# Mutating a minibinder against PhnA, step by step

The target was the alkylphosphonate utilization operon protein PhnA from Nonlabens.

Target sequence: MVQFEVENTGFDQFENEVILCSNCEEQINEVVPVDENHWRLLNDSIWHPVIAIQVLSYRLLHQFNQFSWTRDLIEMMYMEDEVKNWADSALIKTPQIVHKDCNGNLLKKGDSVVLIKDLDVKGTSFVAKRGTAVHNINLDHENENHIEGRVNSQYIVILTQYVKKTK

Starting binder: SSRKLRNPMRSFLRVFKHASPEEKIILTRRMFKVMARQAGVDADSEEAKKYERLLIELLMKARSTSERMEAAKEIARKLGIDVDQ

The predicted pose of the binder on its target:
């Protein structure tokens, strides 16, 4: 079971952390193929009393619109106006690119990593040494092989194959 | 638009079964809002609120999923929804 954040920019009055199975998270993030039979659980989760689970269920029904039954479930949902506005504010319209370290561990914004080899910083004489920690990373949402982070006051692009996620 | 209620009611009742008493009331109000919307009924009218309270009472007192299904069907009929046989 993993903690998952339901995006709530502009709606921070709502608790947005939910607990998902790792398979659920991996399919949402497209780390593994989407299994239609698995997502039949949305028939029940649209009724879940926790608001964040309702919002996530609504967004997943939109994300998985390739399945013939998702539109019918959307039409069976009831949400108060403020909750509906939150649900609509960040619909999942395309699959998210996922980033993995050199060992295949999932990387998230804000994680810390260490370099597993020396990296020349392009356009400078600076070399980021093996073993250097990079805190508070950002993800390149257009390239699965790129993350970004600050090393010695320089903000640089780092290949994910050259980092190892730390605890 | 007209929609079948049977399968959504079964899914609702699976969730209802395991919900706390407070959650059961919340869930039932949500189901009632869906039923009222399908019936074209103003859920805030005094007549609709009466049926909402009755639905809550019936679902909370029922002893089986079968009794809850029949209670939901009866309330749907009162709202003017054509429930199947």
């Amino acid at each position: 079971m993993v903690q998952f954040e339901v995006e709530n920019t502009g709606f921070d009055q709502f608790e947005n952390e939910v607990i998902l199975c790792s398979n659920c998270e991996e399919q949402i993030n497209e780390v593994v193929p989407v299994d239609e039979n698995h997502w039949r659980l949305l028939n029940d989760s649209i009724w879940h009393p926790v608001i964040a689970i309702q919002v996530l269920s609504y967004r997943l029904l939109h994300q998985f619109n390739q399945f013939s039954w998702t539109r019918d479930l959307i039409e069976m949902m009831y949400m108060e106006d403020e909750v509906k506005n939150w649900a609509d504010s960040a619909l999942i319209k395309t699959p998210q690119i996922v980033h993995k370290d050199c060992n295949g561990n999932l990387l998230k914004k804000g994680d810390s990593v260490v370099l597993i080899k020396d990296l020349d910083v392009k356009g400078t004489s600076f070399v980021a040494k093996r073993g250097t920690a990079v805190h508070n990373i950002n993800l390149d949402h257009e390239n699965e092989n790129h993350i970004e982070g600050r090393v010695n006051s320089q903000y640089i692009v780092i290949l994910t194959q050259y980092v190892k996620k730390t605890k | 638009s007209s929609r079948k209620l049977r399968n959504p009611m079964r899914s609702f009742l699976r969730v209802f079964k395991h919900a706390s008493p407070e959650e059961k009331i919340i869930l039932t109000r949500r189901m009632f809002k869906v039923m009222a919307r399908q019936a074209g009924v103003d859920a805030d009218s005094e007549e609709a609120k009466k049926y909402e309270r009755l639905l809550i009472e019936l679902l909370m007192k029922a002893r089986s999923t079968s009794e809850r299904m029949e209670a939901a069907k009866e309330i749907a009929r009162k709202l003017g929804i054509d429930v199947d046989q």

All structures and effects on binding described here were computational predictions, not measurements.

## Step 1: alanine in place of Ile26

Ile26, on the binder's second helix, had no consistent contact with PhnA. Shortening it to alanine left predicted binding about the same, so the starting design remained the reference, the best design so far and the parent of the next variant.

Ala26 made no steady contact either, suggesting that the larger side chain was dispensable. Nearby contacts rearranged, and binder Lys4 gained a salt bridge to target Asp72, without net benefit.

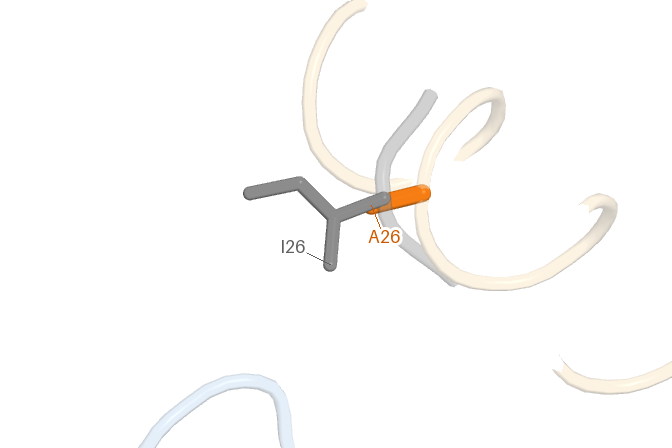
Alanine in place of Ile26, with the old side chain gray and the new one orange; target residues, blue in other close-ups, are too distant to appear. Each close-up shows one of several predicted models, with close polar atoms joined by dashes; only those that persist from model to model count as bonds in the text.

## Step 2: tyrosine in place of Leu5, leucine in place of Glu23

Leu5 on helix 1 grazed target Met76, while Glu23 on helix 2 rested against target Pro49. The pair gave a predicted loss.

Neither new side chain kept a steady contact. The binder shifted, and its Arg30 traded a backbone hydrogen bond with target His48 for one with Ile46. Losing the Pro49 packing may have mattered, but the mutations were not separated.

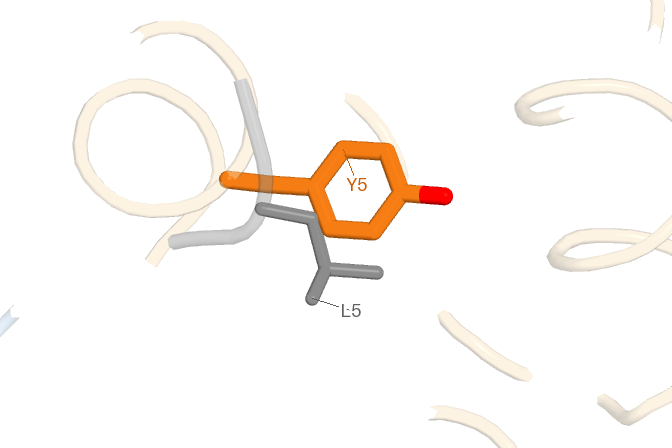
Tyrosine in place of Leu5, with the old binder overlaid on the new pose and no target residue near enough to draw.

## Step 3: phenylalanine in place of Leu27, glycine in place of Lys33

On helix 2, Leu27 lay against target Pro49 and Lys33 against target Tyr78. A large predicted loss followed.

The binder could no longer be placed reliably. Phenylalanine may have crowded the interface, while glycine both removes side-chain packing and tends to destabilize helices.

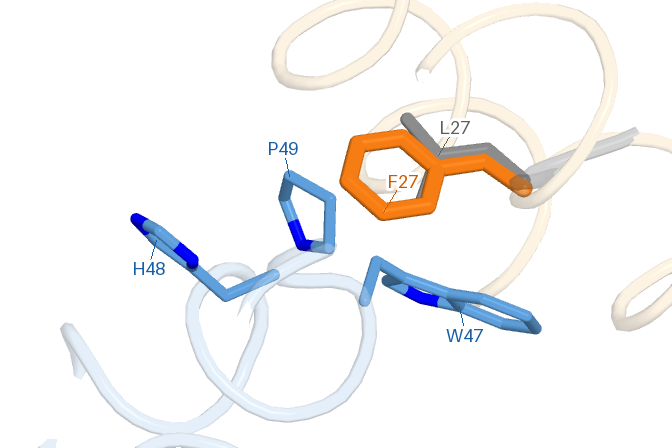
Phenylalanine in place of Leu27, overlaid on the reference pose beside target Trp47, His48 and Pro49.

## Step 4: leucine in place of Ala19, glutamine in place of Arg37, glycine in place of Ser45

The loop residues Ala19 and Ser45 had no steady target contact, whereas Arg37 on helix 2 hydrogen-bonded to the backbone of target Glu75 and Met77. The result was a predicted gain, and all three mutations entered the reference.

Leu19 now reached target Pro49, Gln37 kept only the Glu75 bond, and Gly45 stayed out of contact. Binder Leu27 moved from target Pro49 to Trp47, and binder Arg30 settled against target Trp47 and Tyr78. Covering the nonpolar proline ring with leucine is a plausible cause, though no variant isolated it.

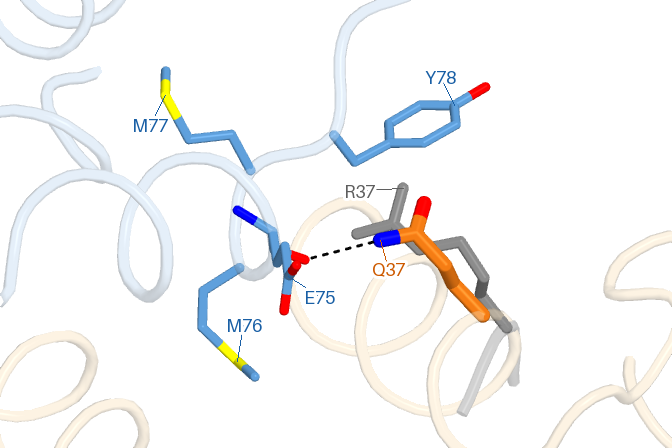
Glutamine in place of Arg37, with target Glu75, Met76, Met77 and Tyr78.

## Step 5: glutamine in place of Lys4, isoleucine in place of Val15, alanine in place of Met31

On helix 1, Lys4 brushed target Met76 and Val15 sat against target Asp44 and Trp47. Met31 on helix 2 also touched that tryptophan. Together the mutations produced a large predicted loss.

No dependable binding geometry emerged. Two of the changes reshaped the surface meeting target Trp47, so alanine may have left a cavity while isoleucine added unwanted bulk.

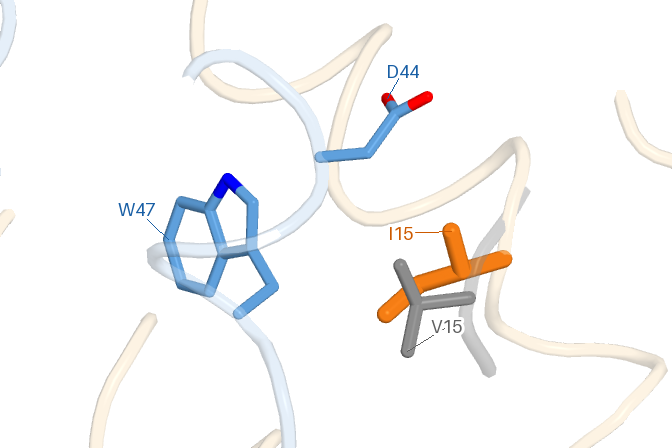
Isoleucine in place of Val15, with target Asp44 and Trp47.

## Step 6: tyrosine in place of Phe12, histidine in place of Val15, leucine in place of Gln38

Phe12 on helix 1 contacted target Trp47, and Val15 touched both that ring and target Asp44. Gln38 on helix 2 leaned on target Met76 and hydrogen-bonded to the Glu75 backbone. The predicted loss was large.

The complex was too uncertain to read contacts from. Polar groups probably suited the tryptophan's nonpolar surroundings poorly, and leucine cannot make glutamine's side-chain hydrogen bond.

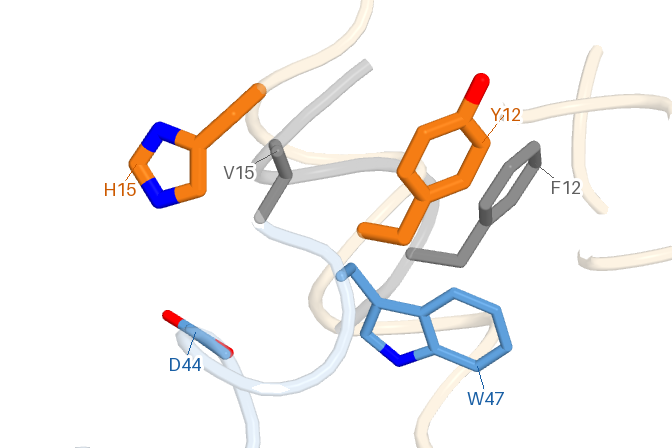
Histidine in place of Val15 and tyrosine in place of Phe12, overlaid on the reference pose with target Asp44 and Trp47.

## Step 7: histidine in place of Leu27

In the reference, Leu27 pressed against target Trp47. This mutation alone caused a large predicted loss.

The binder had no convincing placement afterwards. The likely reason is that this spot favors a nonpolar, aliphatic side chain: histidine is flat and polar, and burying it without hydrogen-bond partners is costly.

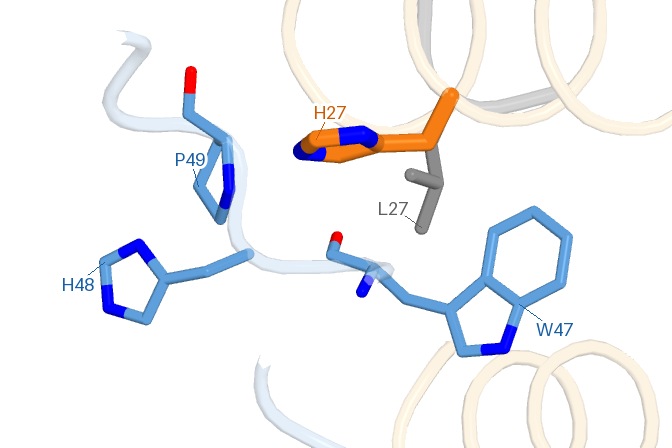
Histidine in place of Leu27, overlaid on the reference pose near target Trp47, His48 and Pro49.

## Step 8: isoleucine in place of Val15, lysine in place of Leu19

Val15 contacted target Asp44 and Trp47, and Leu19 covered target Pro49. Changing both led to a large predicted loss.

Ile15 kept target Asp44 but lost Trp47, and Lys19 found no steady partner. Binder Glu23 also came away from target Pro49. Weaker packing on both rings probably explains the result, though each mutation's share is unknown.

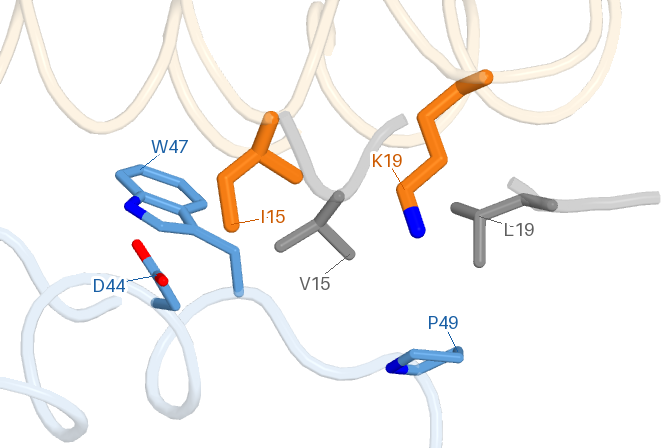
Isoleucine in place of Val15 and lysine in place of Leu19, with target Asp44, Trp47 and Pro49.

## Step 9: glutamine in place of Leu27, lysine in place of Arg30

Leu27 touched target Trp47. Arg30, a turn along helix 2, lay against target Trp47, Gln54 and Tyr78 and hydrogen-bonded to the His48 backbone. This variant showed a large predicted loss.

Its docking was unresolved. Lysine keeps the charge but lacks arginine's flat guanidinium group, which can stack and donate several hydrogen bonds. Given step 7, however, a polar residue at position 27 might have been enough.

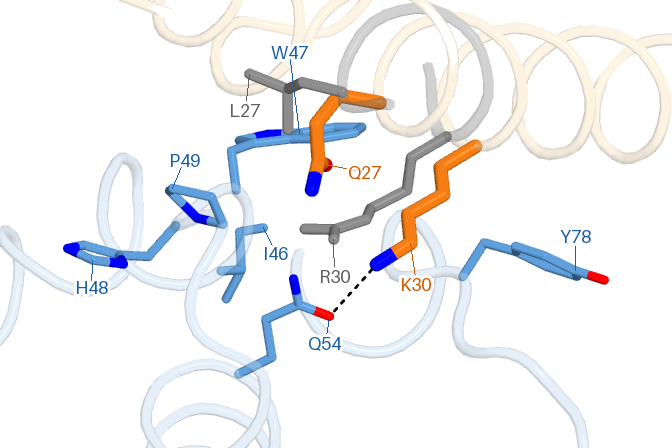
Lysine in place of Arg30 and glutamine in place of Leu27, with target Ile46, Trp47, His48, Pro49, Gln54 and Tyr78.

## Step 10: leucine in place of Phe12, valine in place of Arg14

On helix 1, Phe12 met target Trp47 and Arg14 formed a salt bridge with target Asp44. The outcome was a large predicted loss.

No trustworthy arrangement was found. The variant gave up an aromatic ring and a complementary charge together, and either could have been responsible.

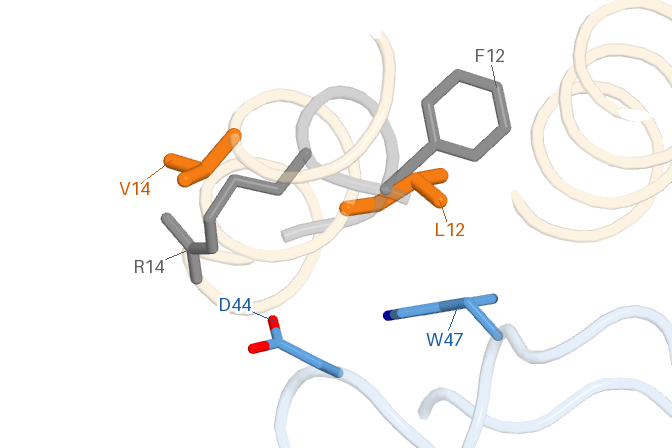
Leucine in place of Phe12 and valine in place of Arg14, with target Asp44 and Trp47.

## Step 11: phenylalanine in place of Pro8

Pro8 on helix 1 rested on target Met76. Phenylalanine there brought a large predicted loss.

The new ring touched more of PhnA, reaching Ile46, Trp47, Leu73, Met76 and Met77. However, binder Ser11 lost its hydrogen bond to target Asp44, and binder Arg30 lost its bond to the target's His48 backbone. The ring may have acted as a wedge, gaining nonpolar contact at the expense of well-placed polar interactions.

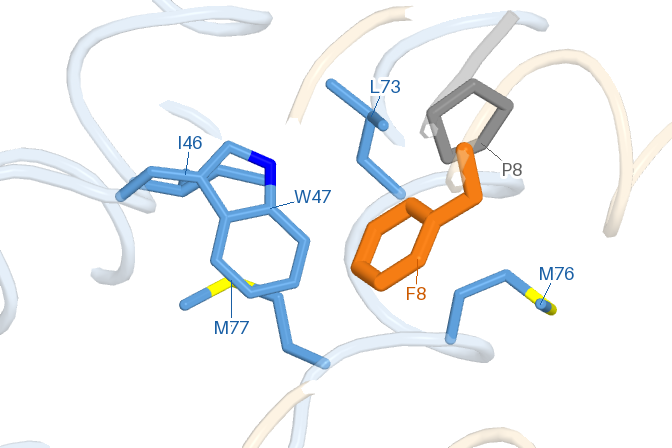
Phenylalanine in place of Pro8, among target Ile46, Trp47, Leu73, Met76 and Met77.

## Step 12: leucine in place of Phe12, aspartate in place of Glu23

Phe12 lay against target Trp47, and Glu23 against target Pro49. Shrinking both resulted in a large predicted loss.

The binder's position became uncertain, as it had with Leu12 in step 10. That points toward a need for the aromatic ring, although Leu12 was never tried alone and aspartate may have been too short to reach the proline.

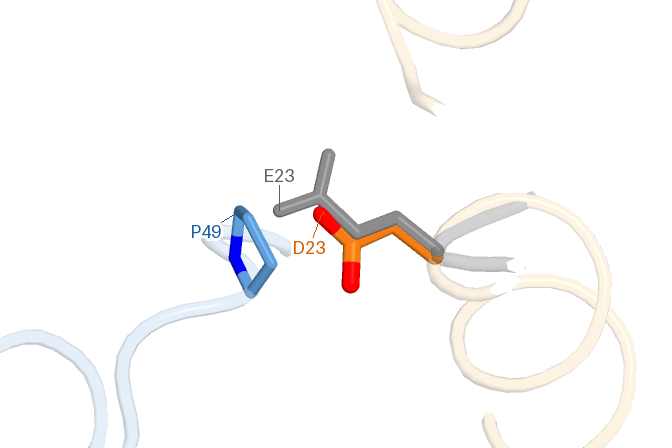
Aspartate in place of Glu23, overlaid on the reference pose next to target Pro49.

## Step 13: tryptophan in place of Leu19 and Met31, phenylalanine in place of Lys33

Leu19, Met31 and Lys33 contacted target Pro49, Trp47 and Tyr78, respectively. A large predicted loss came with the three aromatics.

There was no reliable complex to inspect. Rigid, bulky rings may not have fitted where smaller or more flexible chains had adapted to the target.

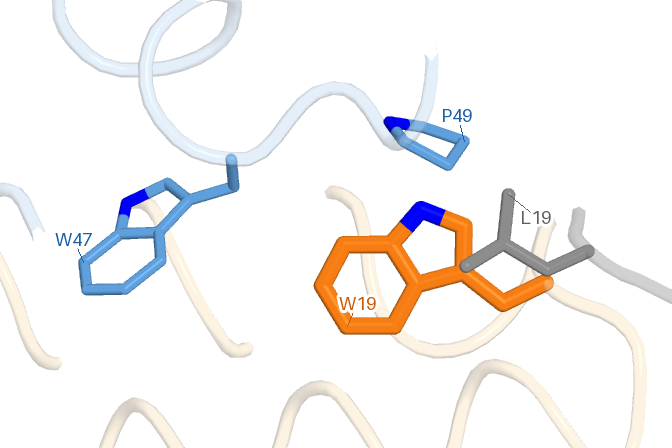
Tryptophan in place of Leu19, with target Trp47 and Pro49.

## Step 14: isoleucine in place of Thr28, leucine in place of Ala72

Neither Thr28 on the binder's helix 2 nor Ala72 on its helix 4 consistently touched PhnA. The pair delivered a predicted gain, and both mutations were carried into the reference.

The new side chains also lacked steady target contacts, but binder Leu27 now reached target Pro49 as well as Trp47. Larger hydrophobic residues may have improved the binder's own packing and so positioned helix 2. The contacts alone do not settle this.

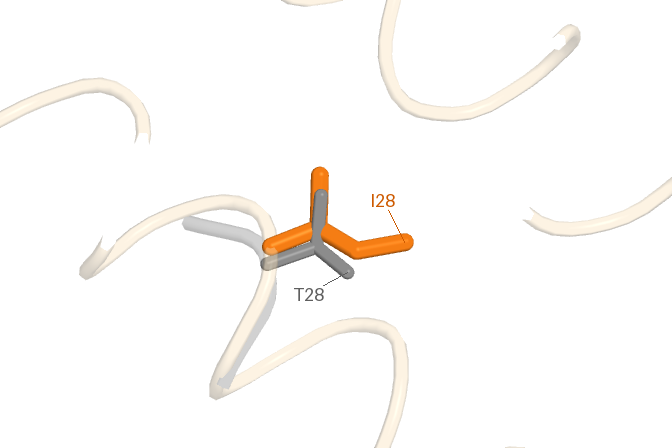
Isoleucine in place of Thr28, with no target residue close enough to show.

## Step 15: histidine in place of Arg14, tyrosine in place of Glu23, alanine in place of Leu27

Arg14 paired with target Asp44, Glu23 touched target Pro49, and Leu27 spanned target Trp47 and Pro49. The combination came out as a predicted loss.

Tyr23 lay against target Pro49 and Val50, but His14 and Ala27 only skimmed the old partners. Binder Gln37 also lost its bond to target Glu75, and binder Gln38 left target Met76. The tyrosine's added contact apparently could not offset the missing salt bridge and thinner packing.

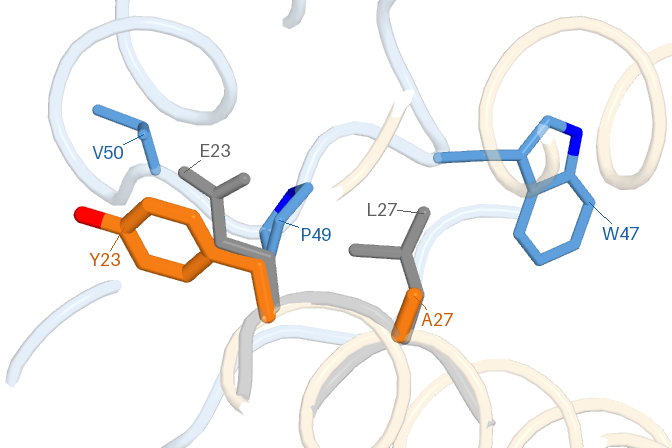
Alanine in place of Leu27 and tyrosine in place of Glu23, with the old binder overlaid on the new pose beside target Trp47, Pro49 and Val50.

## Step 16: serine in place of Pro8

Pro8 still sat against target Met76. Serine yielded a predicted gain and joined the reference.

Ser8 kept that contact, while binder Lys4 gained packing and a salt bridge with target Asp72. That bridge had also appeared in steps 1 and 11 without a gain, so it is an incomplete explanation. Serine may have eased proline's constraint on helix 1 while avoiding phenylalanine's bulk.

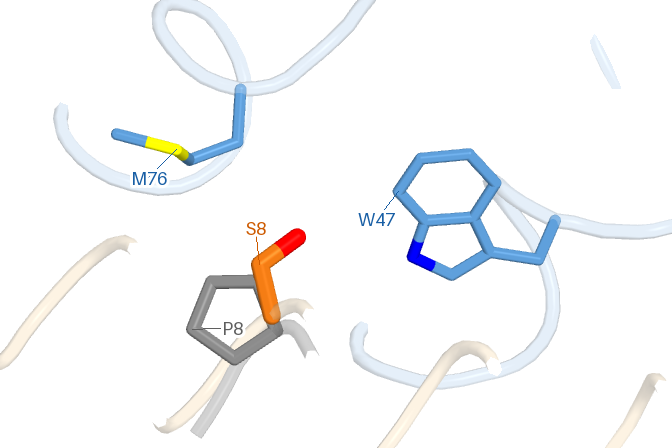
Serine in place of Pro8, with target Trp47 and Met76.

## The final design and what PhnA wants from a binder

The design from step 16 was the best overall, a large predicted gain over the start. It carried the new residues Ser8, Leu19, Ile28, Gln37, Gly45 and Leu72.

Final binder: SSRKLRNSMRSFLRVFKHLSPEEKIILIRRMFKVMAQQAGVDADGEEAKKYERLLIELLMKARSTSERMEALKEIARKLGIDVDQ

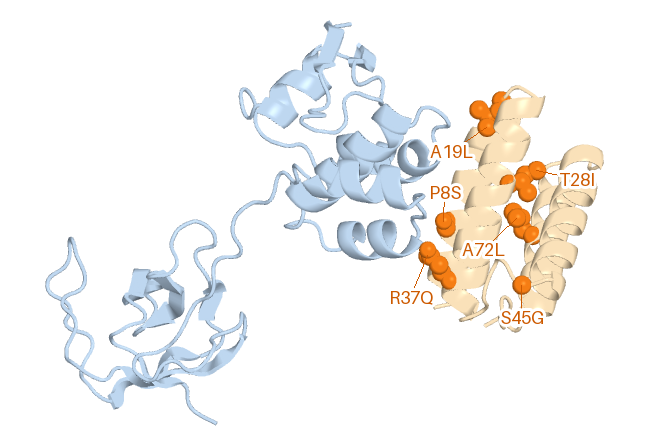
The final complex, with PhnA pale blue, the binder pale orange and the side chains that differ from the start as orange spheres.

The predictions favor a snug, mostly nonpolar cradle for target Trp47, built from the binder's aromatic Phe12, hydrophobic Val15, Leu27, Met31 and Val34, and the long side chain of Arg30. Beside it, binder Leu19, Glu23 and Leu27 covered target Pro49. Ser8 and Val34 met target Met76, and Lys33 lay along target Tyr78. Single mutations supported leucine at position 27 and a small residue at position 8; the other preferences rest on contacts and combined changes.

Around this core, the predictions favor keeping the polar anchors: Ser11 and Arg14 for target Asp44, Arg30 for the target's His48 backbone, and Gln38 for its Glu75 backbone. Lys4 paired with target Asp72, though with less certain value. Larger hydrophobic residues at binder positions 28 and 72 were favored as a pair, despite making no steady target contact.

The predictions argue against polar substitutions facing target Trp47 or Pro49, trimming the side chains that cover them, and adding bulky aromatics to the interface, even when those touch more of the target.